# Reading the interface between a minibinder and an R3H domain-containing protein

The target, an R3H domain-containing protein or one domain of it: MTDTDTTAPEATEAGTDTLTRLEQEGEIAADYLEGLLDIADLDGDIDMDVEADRAVVSVVSEGTSRDLQKLVGRDGEVLEALQELTRLAVHRETGDRSRLMLDIAGFRARKREELTELGEQAAKEAKRSGEPVKLRPMTPFERKVVHDAVKAAGLRSESEGEEPQRCVVVLP

The starting binder, 69 residues long: QSKYSIKFVLLKLPIYYIKFVESRGKEGEDPDVMGKKFKKYLKENVDDKELLSLLLEIADELDDDDDDY

Structure prediction before any mutation:
């Protein structure tokens, strides 16, 4: 190991290659999604970012997002399919599999916020009562968000039970 | 030479998927059943044989990728 600030510039070269690739994924995804919005006759703005080694792409609306809900579907079922199609579009252009994350009309952001608040409230209750707090069954991703929120609140939590009834238990 | 570019097909597939989802009424089906029903929907609703073939090919490619992550 020659140098940690060289790690920044040369990790910037290696990190720049990775960042450049992720930015390219976002650009390809944005182009694909703009075409989708055109064909669907929908208005939307596309925001691209890079977070934690992933391209993150968001489709948002300046006005009402009601029409964009068609791209989300019930419980995000359309959004999930669109994410896979967007990843495929990127894969076909770059030759590499993409771990891109897609959000539309803030669906994932709102779900994450709701679950974070749920975790915070559960932690507050566990502290107040001195008793464990058991939450409703959730998916693995949803439980991850809740676990992170509980940890940020200074408590521990565990998952209990088996799918699809597996839930988070917040410990005092 | 196909008259449909891959980009065009990739844009048409989600449009059909949105229409398929809207046509189901209430749902609650697992993804494997959903995939099979969607392919049936394509066969019933896409008149252009060349386009249908390309749409089905991409739909199959997505099914293969589900297991990877």
């Amino acid at each position: 190991m020659t140098d940690t600030d060289t790690t920044a510039p040369e990790a910037t070269e290696a990190g720049t290659d990775t960042l450049t690739r992720l930015e390219q994924e976002g650009e390809i995804a944005a182009d694909y999604l703009e075409g989708l919005l055109d064909i669907a006759d929908l208005d939307g703005d596309i925001d691209m970012d890079v977070e934690a080694d992933r391209a993150v792409v968001s489709v948002v609306s300046e006005g009402t997002s009601r029409d964009l809900q068609k791209l989300v579907g019930r419980d995000g079922e359309v959004l999930e399919a669109l994410q896979e199609l967007t990843r495929l579009a990127v894969h076909r252009e770059t030759g590499d599999r993409s771990r891109l994350m897609l959000d539309i009309a803030g669906f994932r952001a709102r779900k994450r916020e709701e679950l974070t608040e749920l975790g915070e409230q559960a932690a507050k209750e566990a502290k107040r009562s001195g008793e464990p707090v058991k939450l409703r069954p959730m998916t693995p991703f949803e439980r991850k968000v809740v676990h992170d929120a509980v940890k940020a609140a200074g408590l521990r939590s565990e998952s209990e039970g088996e799918e699809p009834q597996r839930c988070v238990v917040v410990l005092p | 030479q196909s008259k449909y570019s891959i980009k065009f097909v990739l844009l048409k597939l989600p449009i059909y998927y949105i229409k398929f989802v809207e046509s189901r009424g209430k749902e609650g089906e697992d993804p494997d059943v959903m995939g099979k029903k969607f392919k049936k929907y394509l066969k019933e609703n896409v008149d252009d044989k060349e386009l249908l073939s390309l749409l089905l090919e991409i739909a199959d490619e997505l099914d293969d990728d589900d297991d990877d992550y």

The site on the target is mostly helical. Leu36, Ile39, Val78, Leu82, Leu85 and Leu88 form a nonpolar surface, bordered by polar residues such as Arg74, Glu77, His91, Arg92 and Arg97. The binder lays its first helix across this surface, while its third helix and acidic tail approach target Leu88, Arg92 and Arg97.

All structures and binding effects described here come from computation, with no experiment behind them. Mutations always refer to the binder, and each variant is built on and compared with the working design, the best one so far.

## Leu62Val, Asp66Ser and Asp68Pro

Binder Leu62, in the third helix, rests against target Glu84, Leu85 and Leu88. In the tail, Asp66 has no lasting contact and Asp68 forms a salt bridge with target Arg97.

The variant is a better predicted binder and becomes the working design. Val62 keeps Glu84 and Leu85, Ser66 only brushes Arg97, and Pro68 gives up the salt bridge. Elsewhere, binder Asp65 gains a hydrogen bond to target His91, and Tyr69 reaches target Pro140. A less acidic, stiffer tail may settle more readily, though no mutation can be credited alone.

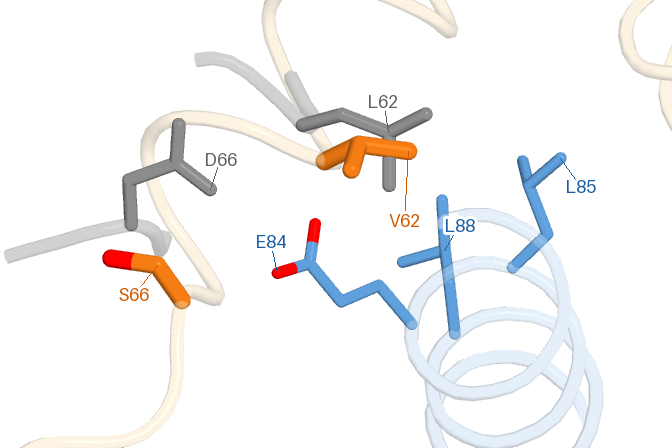
Leu62Val and Asp66Ser beside target Glu84, Leu85 and Leu88, with old side chains gray, new ones orange and target residues blue. Dashes in these pictures mark polar contacts in a single prediction; the text counts only contacts that most of the models share.

## Leu13Ile, Glu22Leu and Tyr69Phe

In the first helix, Leu13 touches target Leu85 and Glu22 grazes target Lys70. The terminal Tyr69 lies against target Pro140 and Phe141.

Predicted affinity is lower. Ile13 still meets Leu85, but neither Leu22 nor Phe69 holds a partner. Both lost contacts are peripheral, so they may not be the whole explanation.

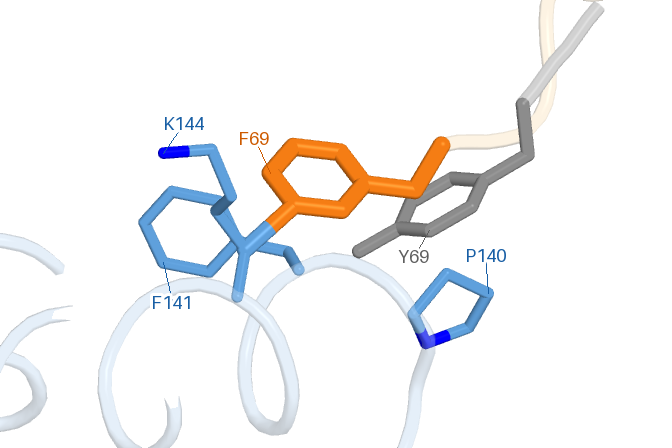
Tyr69Phe with target Pro140, Phe141 and Lys144.

## Pro14Gln, Glu61Tyr and Val62Lys

Pro14, in the first helix, nestles among target Leu36, Leu82 and Leu85. Glu61 leans on target Leu88 and pairs with Arg92, while Val62 touches Glu84 and Leu85.

The predicted loss is large, and the binder can no longer be placed reliably. Plausibly, glutamine is too long and polar for the leucine cluster, lysine brings charge against Leu85, and tyrosine cannot replace a salt bridge.

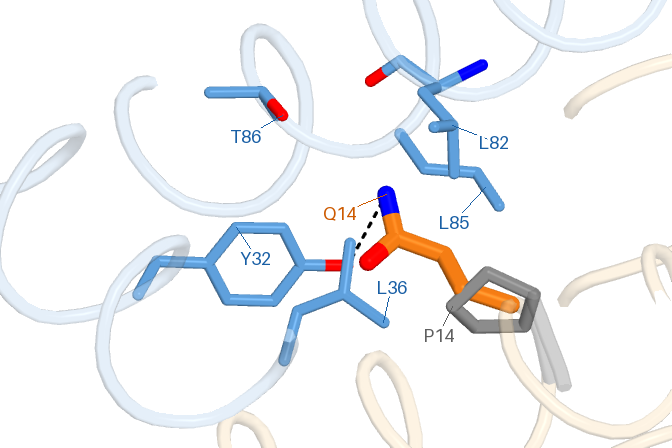
Pro14Gln among target Tyr32, Leu36, Leu82, Leu85 and Thr86.

## Leu10Trp, Tyr17Thr and Glu27Gln

Leu10 touches target Ala89 and shares a backbone hydrogen bond with Tyr32. Tyr17 covers target Val78 and Ala81, and loop residue Glu27 skims Arg74.

This is a much poorer predicted binder, with no dependable docked structure. Tryptophan may be too bulky at position 10, and threonine too small to cover the patch under position 17.

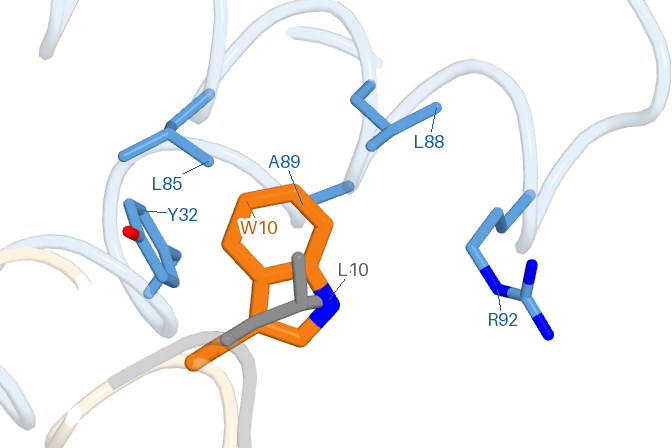
Leu10Trp, laid onto the working design's pose, with target Tyr32, Leu85, Leu88, Ala89 and Arg92.

## Ile18Ala, Asp65Glu and Asp67Ser

Ile18 sits against target Val78. Asp65 hydrogen-bonds to target His91 and pairs with Arg97, while Asp67 just reaches Arg87.

The modelled interaction gets much weaker. Ala18 still touches Val78, though with less side chain to bury. Glu65 keeps the His91 bond and meets Leu88 but loses the Arg97 salt bridge, and Ser67 has no partner. Thinner packing and the lost ion pair probably outweigh new contacts from binder Phe8 and Ser66.

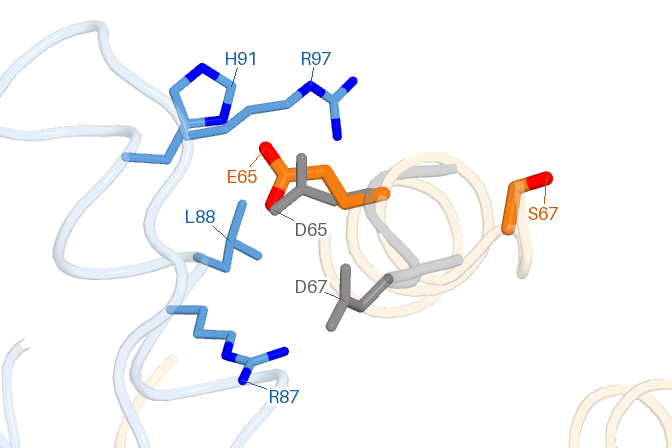
Asp65Glu and Asp67Ser near target Arg87, Leu88, His91 and Arg97.

## Met34Tyr, Ile58Trp and Asp64Trp

These residues make only glancing contacts: Met34, in the second helix, with target Glu77, Ile58 with Leu85, Leu88 and Arg92, and Asp64 with Arg97.

The combination is predicted to be harmful. Tyr34 stays marginal, while Trp58 presses against Leu88 and Arg92 and Trp64 reaches target Ala81. However, binder Leu10 loses Ala89, and Tyr17 and Ile18 lose Val78. The added bulk may lever the first helix out of place.

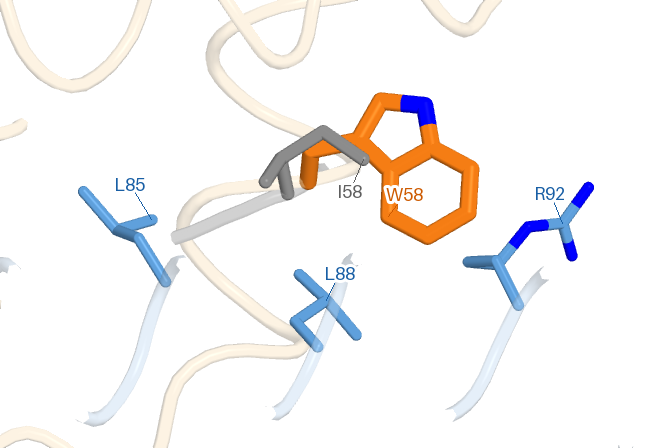
Ile58Trp beside target Leu85, Leu88 and Arg92.

## Pro14Met, Glu27Met and Glu61Tyr

Pro14 occupies the target's leucine cluster, Glu27 lies at the fringe near target Arg74, and Glu61 contacts Leu88 and Arg92.

Predicted affinity is far lower. Met14 touches the same leucines and Met27 remains peripheral, while Tyr61 keeps Leu88 without the salt bridge. The binder also loses its Leu10–Tyr32 and Asp65–His91 hydrogen bonds and the Ile18–Val78 contact. Even a nonpolar side chain may be too long at position 14, although Glu61Tyr confounds that reading.

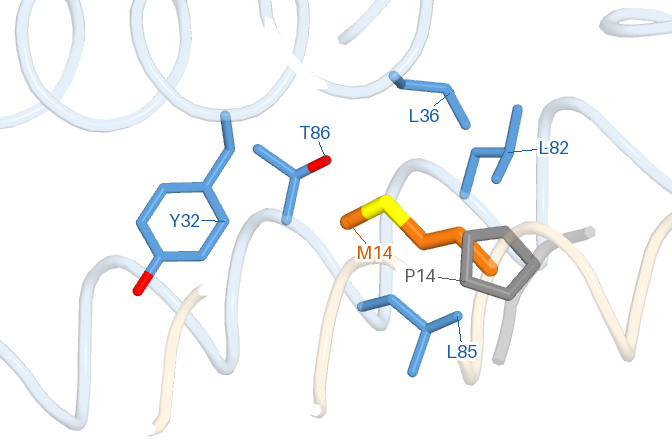
Pro14Met among target Tyr32, Leu36, Leu82, Leu85 and Thr86.

## Leu11Lys, Glu22Gln and Glu61Arg

Leu11 lies across target Tyr32, Gly35, Leu36 and Ile39. Glu22 is loosely near target Lys70, and Glu61 pairs with Arg92.

A large predicted loss follows, and the binding geometry becomes uncertain. Lysine would put a charge on a nonpolar patch, and Arg61 would face Arg92 with like charge. Either could be responsible.

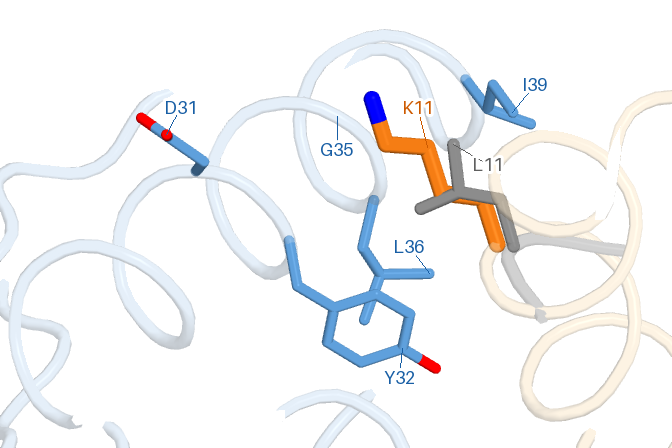
Leu11Lys, laid onto the working design's pose, with target Asp31, Tyr32, Gly35, Leu36 and Ile39.

## Leu10Phe, Glu22Ser and Val62Ile

Leu10 meets target Tyr32 and Ala89, Glu22 grazes Lys70, and Val62 touches Glu84 and Leu85.

The variant is a far poorer predicted binder. Yet Phe10 keeps the backbone hydrogen bond and lies against Tyr32, Leu85, Leu88, Ala89 and Arg92. Ser22 has no partner, Ile62 retains only Leu85, and binder Tyr69 leaves Pro140. The contacts hardly explain so large a drop, though crowding at position 10 would also fit the tryptophan variant.

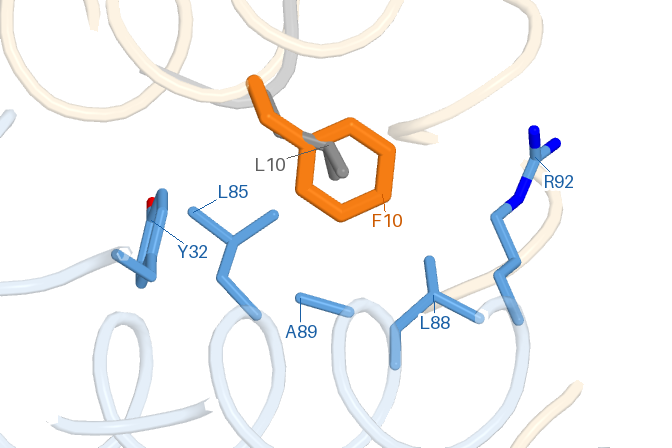
Leu10Phe with target Tyr32, Leu85, Leu88, Ala89 and Arg92.

## Ile18Glu, Ile58Ala and Tyr69Met

Ile18 covers target Val78, Ile58 lightly touches Leu85, Leu88 and Arg92, and Tyr69 rests on Pro140 and Phe141.

These mutations are predicted to be very harmful, leaving no trustworthy model of the complex. Burying glutamate against Val78 would mean stripping water from a charge, and Ala58 may leave a gap beside the target's leucines.

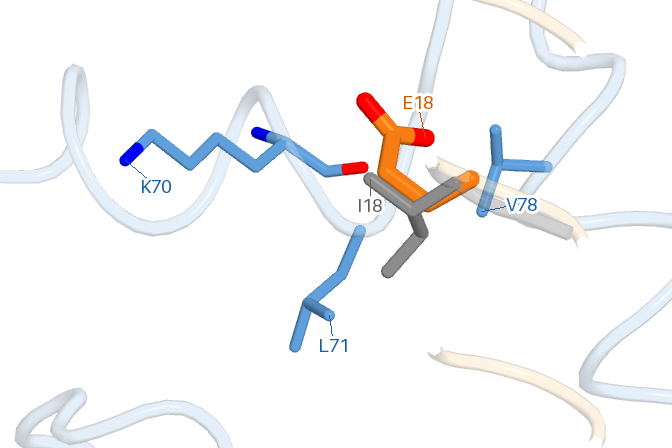
Ile18Glu, laid onto the working design's pose, with target Lys70, Leu71 and Val78.

## Pro14His, Ile15Ala and Ile18Val

All three belong to the first helix's nonpolar face. Pro14 meets target Leu36, Leu82 and Leu85, Ile15 meets Leu36, Ile39 and Ala40, and Ile18 meets Val78.

Predicted affinity is much lower, and no convincing docking emerges. Enlarging one side chain while shrinking its neighbors probably spoils the fit between the surfaces.

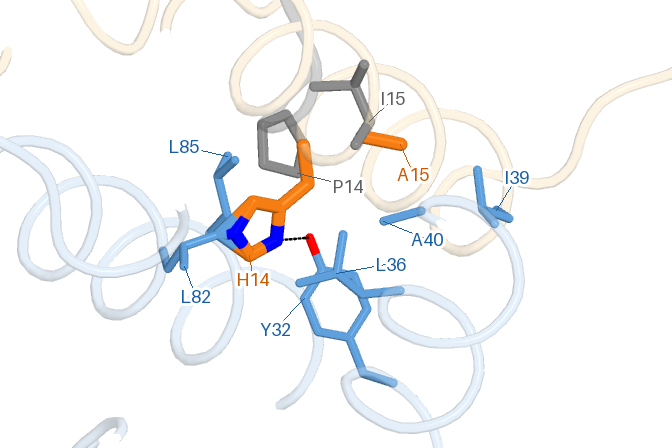
Pro14His and Ile15Ala with target Tyr32, Leu36, Ile39, Ala40, Leu82 and Leu85.

## Tyr17Phe, Glu27Thr and Asp67Ile

Tyr17 lies over target Val78 and Ala81. Glu27 and Asp67 only skim target Arg74 and Arg87, respectively.

The modelled interaction gets stronger, and this variant becomes the working design. Phe17 covers the same patch without a hydroxyl, Thr27 settles against Arg74, and Ile67 against Arg97, although binder Tyr69 releases Pro140. Arginine has a partly nonpolar stem, which may explain why uncharged neighbors suit it here. The individual contributions remain unresolved.

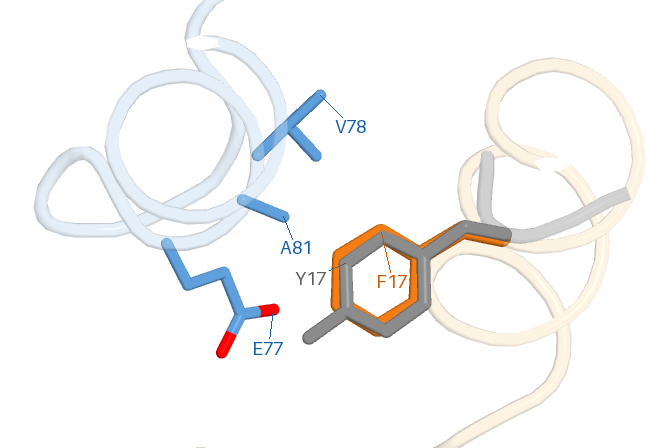
Tyr17Phe near target Glu77, Val78 and Ala81.

## Leu11Gln, Lys26Asp and Asp65Tyr

Leu11 now touches target Tyr32, Gly35 and Leu36, and loop residue Lys26 brushes Arg74. Asp65 lies against target Leu88, hydrogen-bonds to His91 and pairs with Arg97.

The result is a predicted loss. Gln11 hydrogen-bonds to the Tyr32 backbone but leaves Leu36, and Asp26 has no partner. Tyr65 spreads over Arg87, Leu88, His91 and Arg97 without aspartate's polar bonds, while binder Asp64 and Ile67 lose Arg97. Broader packing seems a poor substitute for those interactions.

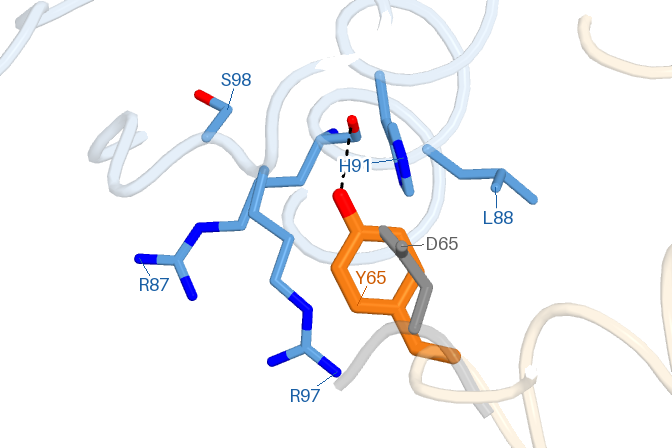
Asp65Tyr with target Arg87, Leu88, His91, Arg97 and Ser98.

## Leu11Gln, Ile58Glu and Asp65Tyr

Leu11 again starts on the target's Tyr32 patch and Asp65 between His91 and Arg97, while Ile58 grazes Leu85 and Leu88.

Here the modelled interaction gets far weaker. Gln11 again bonds to Tyr32, and Tyr65 makes a backbone hydrogen bond with Arg97 but no salt bridge. Glu58 pairs with target Arg92, while binder Glu61 loses that pairing and Ile15 loses Ile39. The two glutamates apparently compete for one arginine.

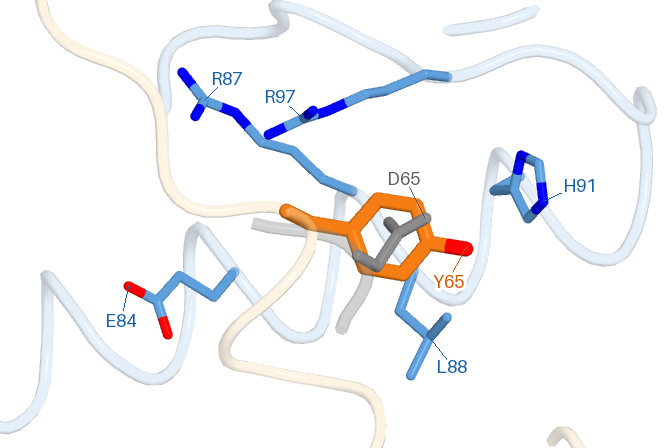
Asp65Tyr with target Glu84, Arg87, Leu88, His91 and Arg97.

## Leu11Gln, Ile58Glu and Asp63Glu

Leu11 meets target Tyr32, Gly35 and Leu36, and Ile58 borders Leu85 and Leu88. Asp63, in the third helix, has no regular target partner.

Predicted affinity is lower. Gln11 bonds to Tyr32 but loses Leu36, and Glu63 remains unengaged. Glu58 again takes Arg92, which binder Glu61 and Ile6 both lose. The drop is milder than in the previous variant, suggesting that Asp65 is worth keeping, provided Asp63Glu does little.

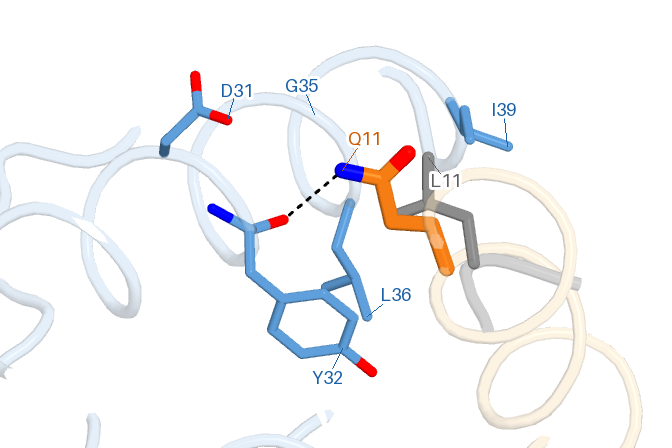
Leu11Gln with target Asp31, Tyr32, Gly35, Leu36 and Ile39.

## Phe17Tyr, Ile58Trp and Ile67Tyr

Phe17 covers target Val78 and Ala81, Ile58 skirts Leu85 and Leu88, and Ile67 rests against Arg97.

This variant is a much poorer predicted binder. Tyr17 keeps the same partners and Trp58 meets Leu88, but Tyr67 is detached. The binder's Glu61–Arg92 salt bridge and Asp64–Arg97 hydrogen bond disappear. Since earlier working designs accommodate Tyr17, disturbance of the third helix and tail seems the likelier cause.

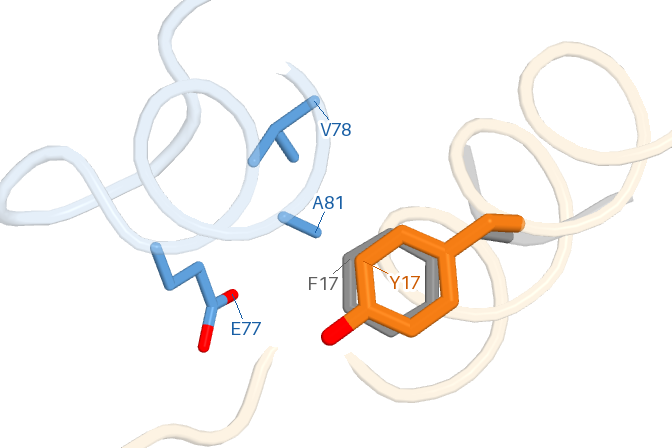
Phe17Tyr near target Glu77, Val78 and Ala81.

## The resulting design

The best design overall carries Tyr17Phe, Glu27Thr, Leu62Val, Asp66Ser, Asp67Ile and Asp68Pro. It is a better predicted binder than the starting design, and its interface is modelled with confidence.

Its sequence: QSKYSIKFVLLKLPIYFIKFVESRGKTGEDPDVMGKKFKKYLKENVDDKELLSLLLEIADEVDDDSIPY

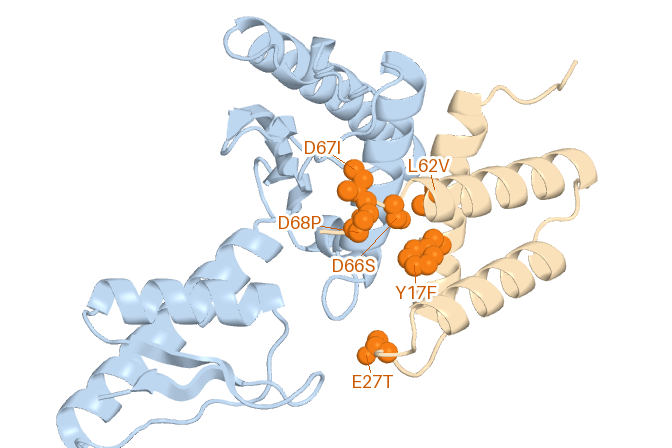
The final complex, with the target pale blue, the binder pale orange and side chains that differ from the start as orange spheres.

## What this target wants from a binder

Because mutations come in groups, these preferences are inferences. The predictions favor a closely fitted nonpolar first helix: Leu10 by target Ala89, Leu11 over Tyr32 and Leu36, compact Pro14 in the leucine cluster, Ile15 against Ile39, and Phe17 and Ile18 over Val78.

Around that core, they favor specific polar partners: binder Arg24 for target Glu77, Glu61 for Arg92, and short, acidic Asp65 for His91 and Arg97. Modest uncharged side chains suit the edges, with Val62 against target Leu85, Thr27 against Arg74 and Ile67 against Arg97.

The predictions argue against larger side chains at binder positions 10 and 14, polar ones at 11, smaller or charged ones at 18, and replacing the acids at 61 and 65. Ile58 is best left alone, since variants with bulkier, smaller or acidic replacements all fare worse. Extra contacts are not enough, especially when they displace existing ones.